# Mutations in a nanobody designed against a DUF1659 domain-containing protein

The target was a DUF1659 domain-containing protein from Desulfitobacteriaceae, or possibly one domain of it.

Target sequence: MSIIAEALNSALIAIYQSGSTPAGSPVTRQKSLSYVRADASEEALYDVAQALFSLSQHPLQDVQLKRNFRLIEE

Starting nanobody, numbered sequentially along the chain: QVQLVESGGGLVQPGGSLRLSCAASGFTLSKYFMTWVRQAPGKGPEWIAVINEDANPQRTDSTKGRFTISRDNAKNTLYLQMTSLKPEDTALYYCAKTDDDDDVDGYRGPGTQVTVSS

This is the structural model for those sequences.
Amino acid sequence: MSIIAEALNSALIAIYQSGSTPAGSPVTRQKSLSYVRADASEEALYDVAQALFSLSQHPLQDVQLKRNFRLIEE
Amino acid sequence: QVQLVESGGGLVQPGGSLRLSCAASGFTLSKYFMTWVRQAPGKGPEWIAVINEDANPQRTDSTKGRFTISRDNAKNTLYLQMTSLKPEDTALYYCAKTDDDDDVDGYRGPGTQVTVSS
Repeated sequence: MSIIAEALNSALIAIYQSGSTPAGSPVTRQKSLSYVRADASEEALYDVAQALFSLSQHPLQDVQLKRNFRLIEE
Repeated sequence: QVQLVESGGGLVQPGGSLRLSCAASGFTLSKYFMTWVRQAPGKGPEWIAVINEDANPQRTDSTKGRFTISRDNAKNTLYLQMTSLKPEDTALYYCAKTDDDDDVDGYRGPGTQVTVSS
């Protein structure tokens, strides 16, 4: 009996500065790109996030990758 | 209510071209990152192109530059122009809307089938 991990959908999350508070502190928001293949490289996904924001007025602050797995018995 | 409806798929010979459409209703398409995703039989989904609010398109290398995402804001419609089609491009193609801060699940349409075969 063995347990294996079955990859589920992954999401690429870009956190960006959408504005500032009246006191000047940054306000952040996120965009989530679902249906990223589980085997996509982190480097390629990071480059995509940077390219999506390269011409934006909203500076990219952080890039996160969420990966999900289902544990199943063979 | 949010709806995405894809069209333009069909049977095409290798080397051919297709233009897929994704008609959006219930939201303004240009306010979101929009994607095209494909799923071949027996494989997991693969996003292939994305366009941001500023109409800045990005794509994966898996299509080798053959697919171009675009949109028409007046028609609230997303497009995928596909050229030099190959049998490995056979898949269900669907569009998806990105989530904002409070929604961890995206929304997608039912898809349009593209079959490339001689």

All structures and binding outcomes described here were computed predictions rather than measurements.

## Design 1: V50H

V50H changed a CDR2 valine whose contacts were unknown, because the starting nanobody could not be placed reliably on the target. Its effect was to reduce predicted binding. The variant also lacked a reliable pose, so no contact explained the loss. The starting sequence remained the baseline.

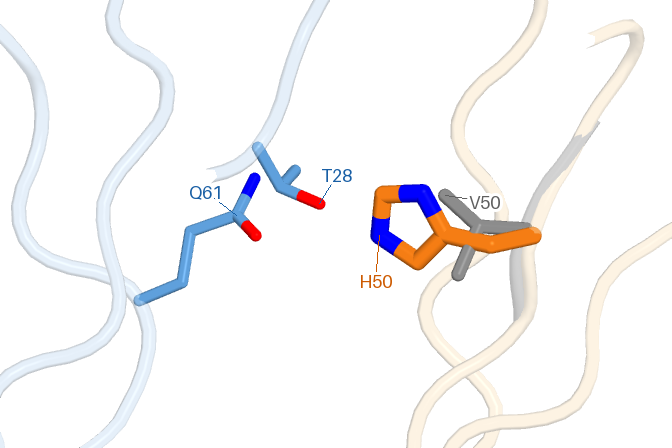
V50H near target T28 and Q61, with the old binder superposed on the new pose (old side chain gray, new one orange, target residues blue). Only one of the repeated predictions is pictured each time, with dashes for its possible hydrogen bonds; the text counts only contacts that most of the models share.

## Design 2: N56I

N56I replaced a polar CDR2 residue, likewise without assignable contacts. The variant greatly improved predicted binding relative to the baseline. A defined pose emerged, with I56 against L55 in a target loop. A hydrophobic side chain probably suited this leucine better than an amide did, helping to anchor CDR2. N56I was carried forward.

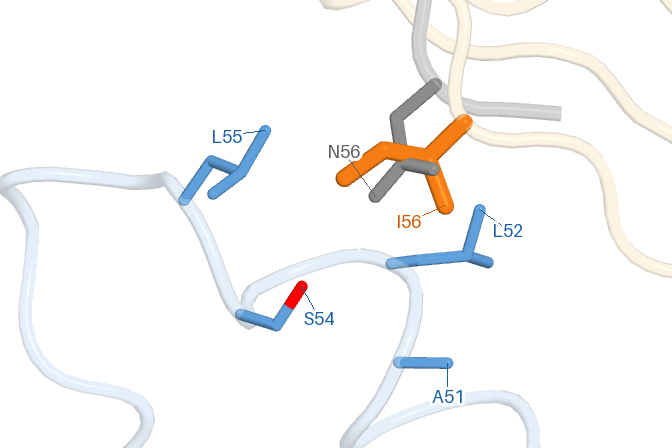
N56I with target A51, L52, S54 and L55.

## Design 3: L29I+I56N

L29I altered a CDR1 residue with no persistent target contact, while I56N restored asparagine where isoleucine had met target L55. After these mutations, the binder showed a large loss in predicted affinity. The defined pose disappeared. Given design 2, the reversion was the likely cause, although L29I was not tested alone.

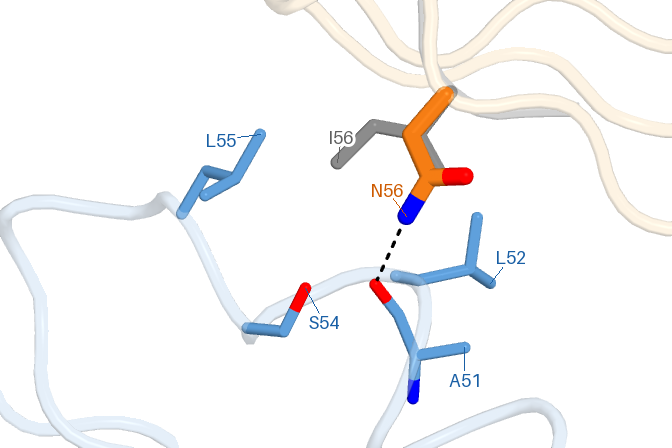
I56N with target A51, L52, S54 and L55.

## Design 4: Q58M

Q58M replaced a CDR2 glutamine that lay against V48, A51 and L52 on a target helix. Modeling suggested much looser binding than in the baseline. No reliable pose remained. Although those target residues were nonpolar, a hydrophobic chain of similar length was no substitute, hinting at a role for the amide that the contacts did not reveal.

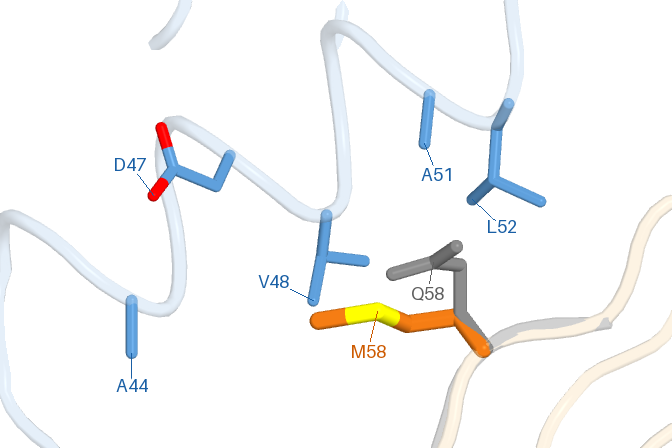
Q58M superposed on the earlier pose, with target A44, D47, V48, A51 and L52.

## Design 5: D54G+Q58V

D54G removed a CDR2 side chain beside target L55, and Q58V shortened the residue facing target V48, A51 and L52. Their effect was to reduce predicted binding sharply. The binder could no longer be placed with confidence. Lost packing or added loop flexibility might have contributed, but this design did not separate the mutations.

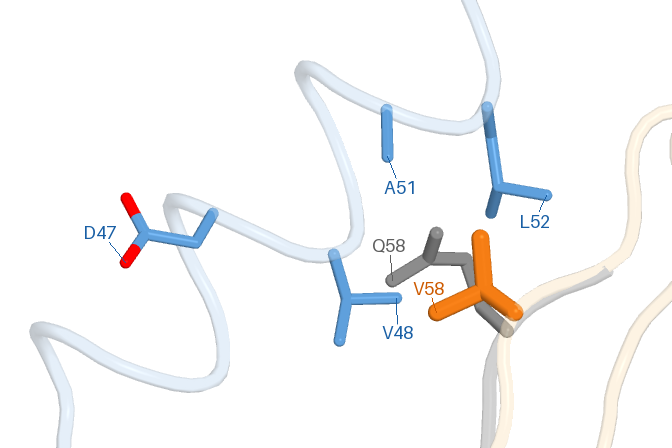
Q58V with target D47, V48, A51 and L52.

## Design 6: N52Y+Q58F

N52Y+Q58F introduced aromatic rings into CDR2. Binder N52 had touched target L52 and hydrogen-bonded to its backbone, while Q58 had rested on the same helix. The variant was predicted to bind far less well than the baseline. Its pose was unresolved, possibly because the rings crowded the helix or the hydrogen bond was lost.

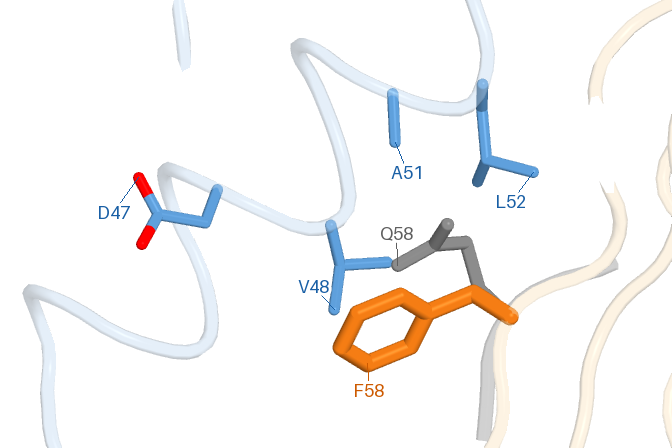
Q58F with target D47, V48, A51 and L52.

## Design 7: Q58V

Q58V was next made alone, replacing the glutamine that contacted target V48, A51 and L52. Afterward, the binder showed a loss in predicted affinity. V58 kept those partners, and binder W47 gained contact with target V36, so the contacts offered no clear explanation. Glutamine's polar end may again have mattered. The steeper loss in design 5 suggested that D54G did additional harm, at least alongside Q58V.

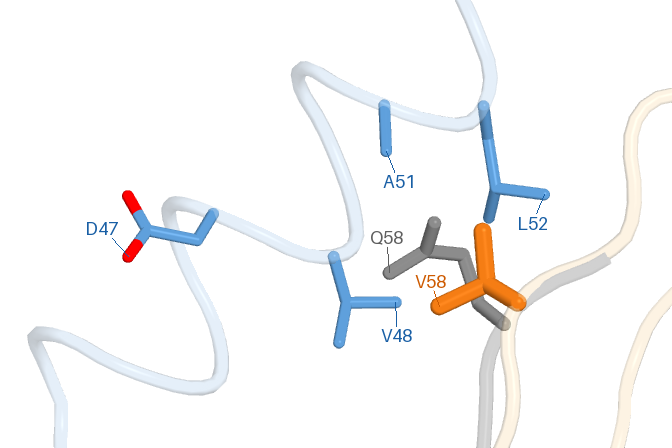
Q58V beside target D47, V48, A51 and L52.

## Design 8: V50F

V50F enlarged a residue that, in the baseline pose, nestled against target L33 and L52. Modeling indicated that binding loosened greatly. No dependable pose was found, probably because the space between these leucines accommodated valine but not a ring. This reading was also compatible with the earlier V50H result.

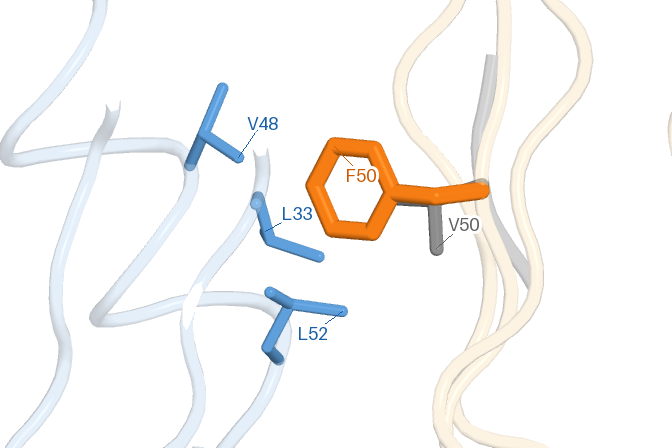
V50F with target L33, V48 and L52.

## Design 9: D54G+Q58Y

D54G+Q58Y placed glycine at a contact with target L55 and tyrosine at the contact with target V48, A51 and L52. The net effect was a large reduction in predicted binding. The binder lost its defined placement. Neither mutation could be singled out, although earlier designs had suggested that both positions were sensitive.

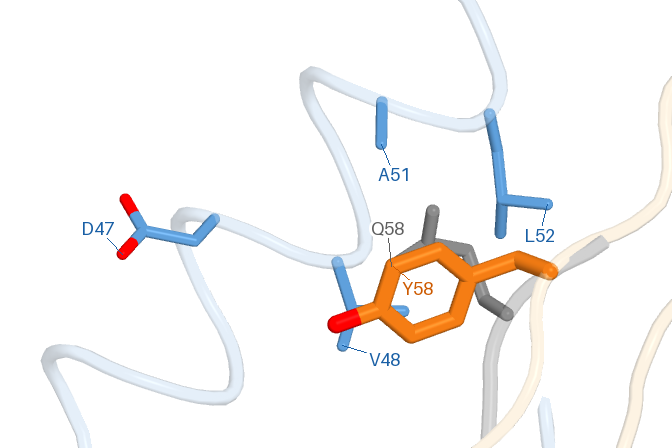
Q58Y with target D47, V48, A51 and L52.

## Design 10: D101V

D101V changed a CDR3 residue whose backbone hydrogen-bonded to that of Q30 in a target strand. Relative to the baseline, the variant reduced predicted binding. V101 only grazed Q30, and binder W47 exchanged packing against target Y35 for V36. The branched valine may have disfavored the loop shape needed for backbone pairing.

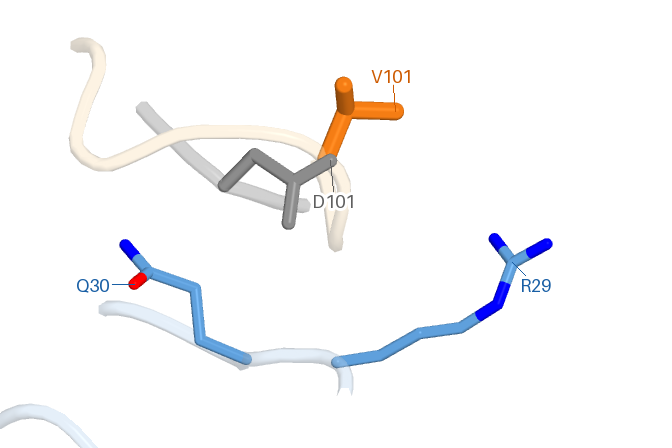
D101V with target R29 and Q30.

## Design 11: F33T+D103I

F33T removed a CDR1 ring lying against target K31 and L52, while D103I replaced a CDR3 aspartate that brushed target S32 and S34. After both mutations, predicted affinity fell far below the baseline. No reliable pose survived. Losing aromatic packing or placing a hydrophobic group near the serines could each have contributed.

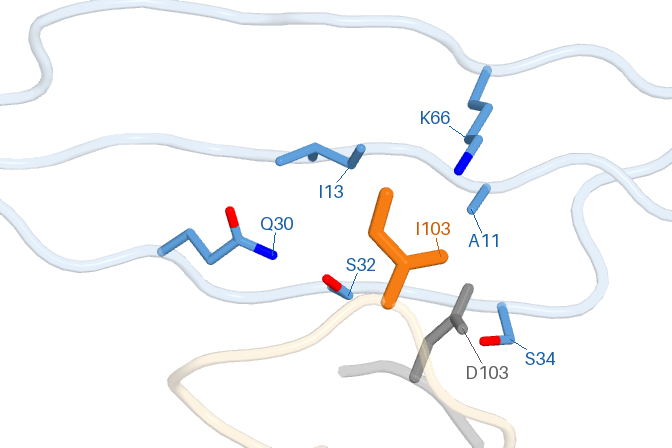
D103I with target A11, I13, Q30, S32, S34 and K66.

## Design 12: I56L+Q58H

I56L altered the branching of the residue touching target L55, and Q58H replaced the glutamine on target V48, A51 and L52. Modeling pointed to much looser binding than in the baseline. The pose became uncertain. Earlier single mutations at position 58 made histidine a plausible cause, but an effect of leucine was not excluded.

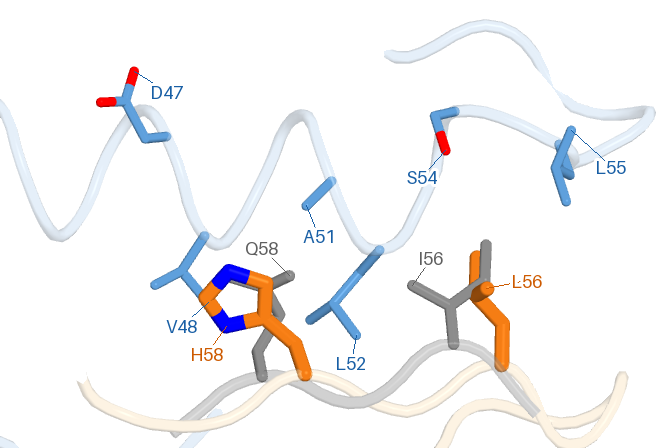
I56L+Q58H with target D47, V48, A51, L52, S54 and L55.

## Design 13: E53Y

E53Y replaced a CDR2 glutamate that formed a salt bridge with target K31. The result was weaker predicted binding. Y53 lay along K31 and hydrogen-bonded to it, but these neutral interactions apparently did not compensate for the lost charge pair.

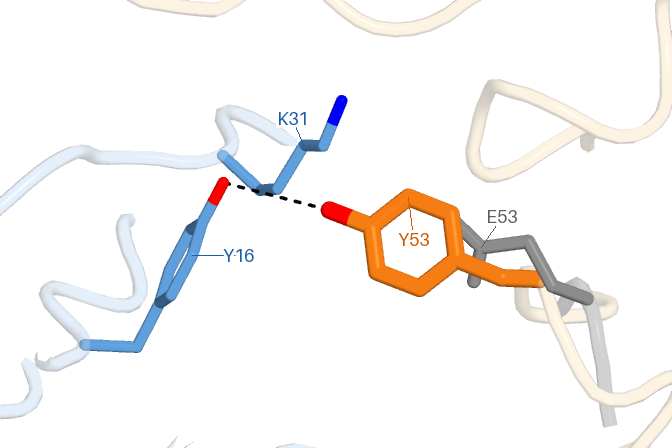
E53Y with target Y16 and K31.

## Design 14: D103E+V104T

D103E lengthened the CDR3 acid that lightly touched target S32 and S34, and V104T changed a neighbor without persistent target contacts. The variant improved predicted binding over the N56I baseline. E103 formed a salt bridge with target K66 and a backbone hydrogen bond to target S34, while T104 still had no stable partner. Binder W47 gained contact with target V36, as it had in less favorable designs. Glutamate's longer reach offered a likely explanation, although neither mutation was isolated. Both were carried forward.

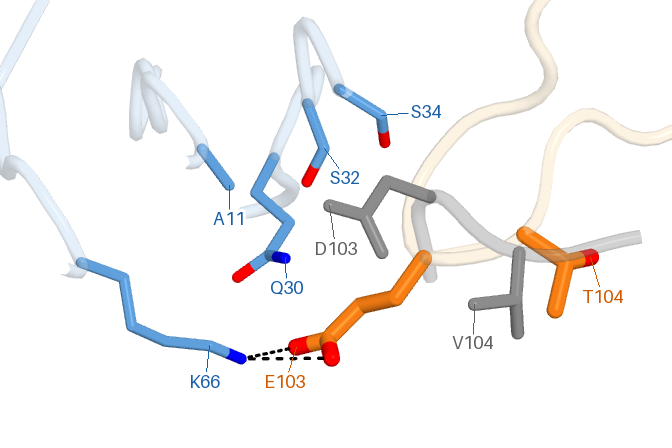
D103E+V104T with target A11, Q30, S32, S34 and K66.

## Design 15: D100S+D101T

D100S+D101T neutralized adjacent CDR3 acids. In the updated baseline, D100 formed salt bridges with target R29 and K31 and a hydrogen bond with target Y16. D101 paired with R29 and hydrogen-bonded to the target Q30 backbone. After the mutations, the binder showed a large drop in predicted affinity. S100 retained only packing against K31, and T101 scarcely reached R29. A new hydrogen bond from binder E103 to Q30 did not compensate. The loss probably reflected poorer charge complementarity with this basic strand, with each mutation's share unknown.

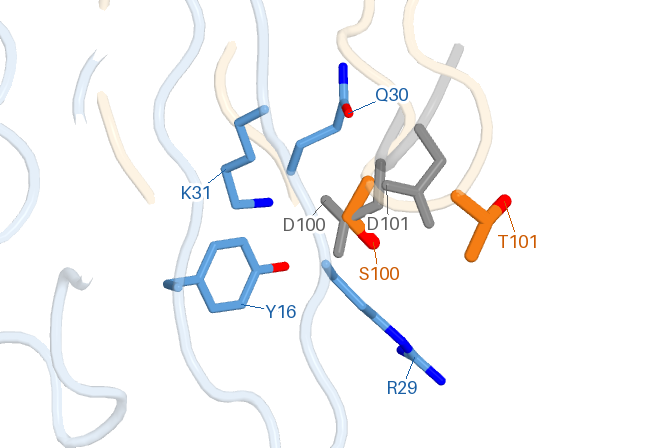
D100S+D101T with target Y16, R29, Q30 and K31.

## Design 16: F33W

F33W enlarged the CDR1 ring that contacted target K31, L52 and F53. The modeled complex suggested tighter binding than in the baseline. W33 kept those partners and also reached target L33, so the indole probably filled the space between strand and helix more completely. F33W was retained.

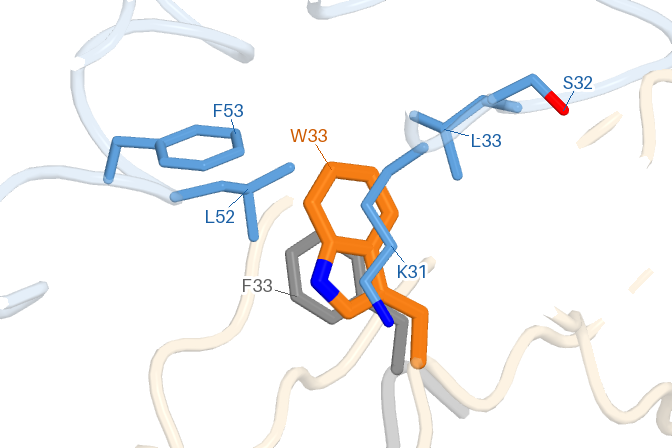
F33W with target K31, S32, L33, L52 and F53.

## F33W+N56I+D103E+V104T

Design 16 was the best overall. It was predicted to bind far better than the starting nanobody, although confidence in its interface was only moderate.

Final sequence: QVQLVESGGGLVQPGGSLRLSCAASGFTLSKYWMTWVRQAPGKGPEWIAVINEDAIPQRTDSTKGRFTISRDNAKNTLYLQMTSLKPEDTALYYCAKTDDDDETDGYRGPGTQVTVSS

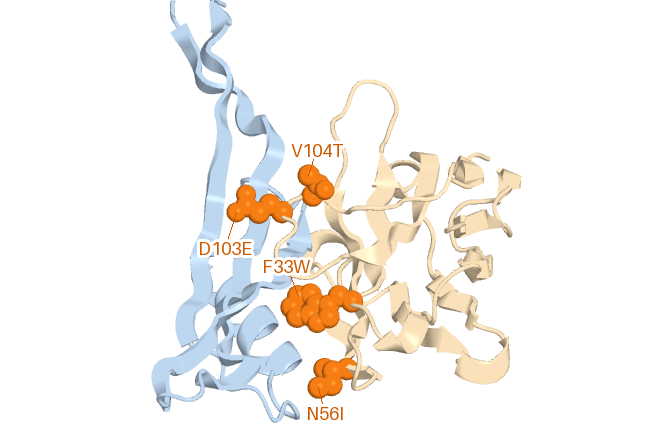
The whole final complex, with the target pale blue, the binder pale orange and the side chains that differ from the start as orange spheres.

The predictions favored hydrophobic coverage of target L33, L52, F53 and L55, supplied by a large aromatic at binder position 33, a compact valine at 50 and isoleucine at 56. Along the target helix, glutamine at 58 fared better than methionine or valine. Binder N52 and D54 added contacts nearby, though neither was mutated alone.

They also favored acids facing the target's basic residues: E53 toward K31, D100 toward R29 and K31, D101 toward R29, and the longer E103 toward K66. Backbone hydrogen bonds held CDR3 along the target strand from Q30 to S34. Binder framework residues, including E46 and W47, engaged target Y35 and R37 but were not varied.

The changes to avoid, by these predictions, were rings at position 50, asparagine at 56, replacement of Q58, and loss of charge at 53 or across 100 and 101. Glycine at 54, tyrosine at 52, threonine at 33, leucine at 56 and isoleucine at 103 appeared only in unfavorable pairs, so the evidence against each was less direct.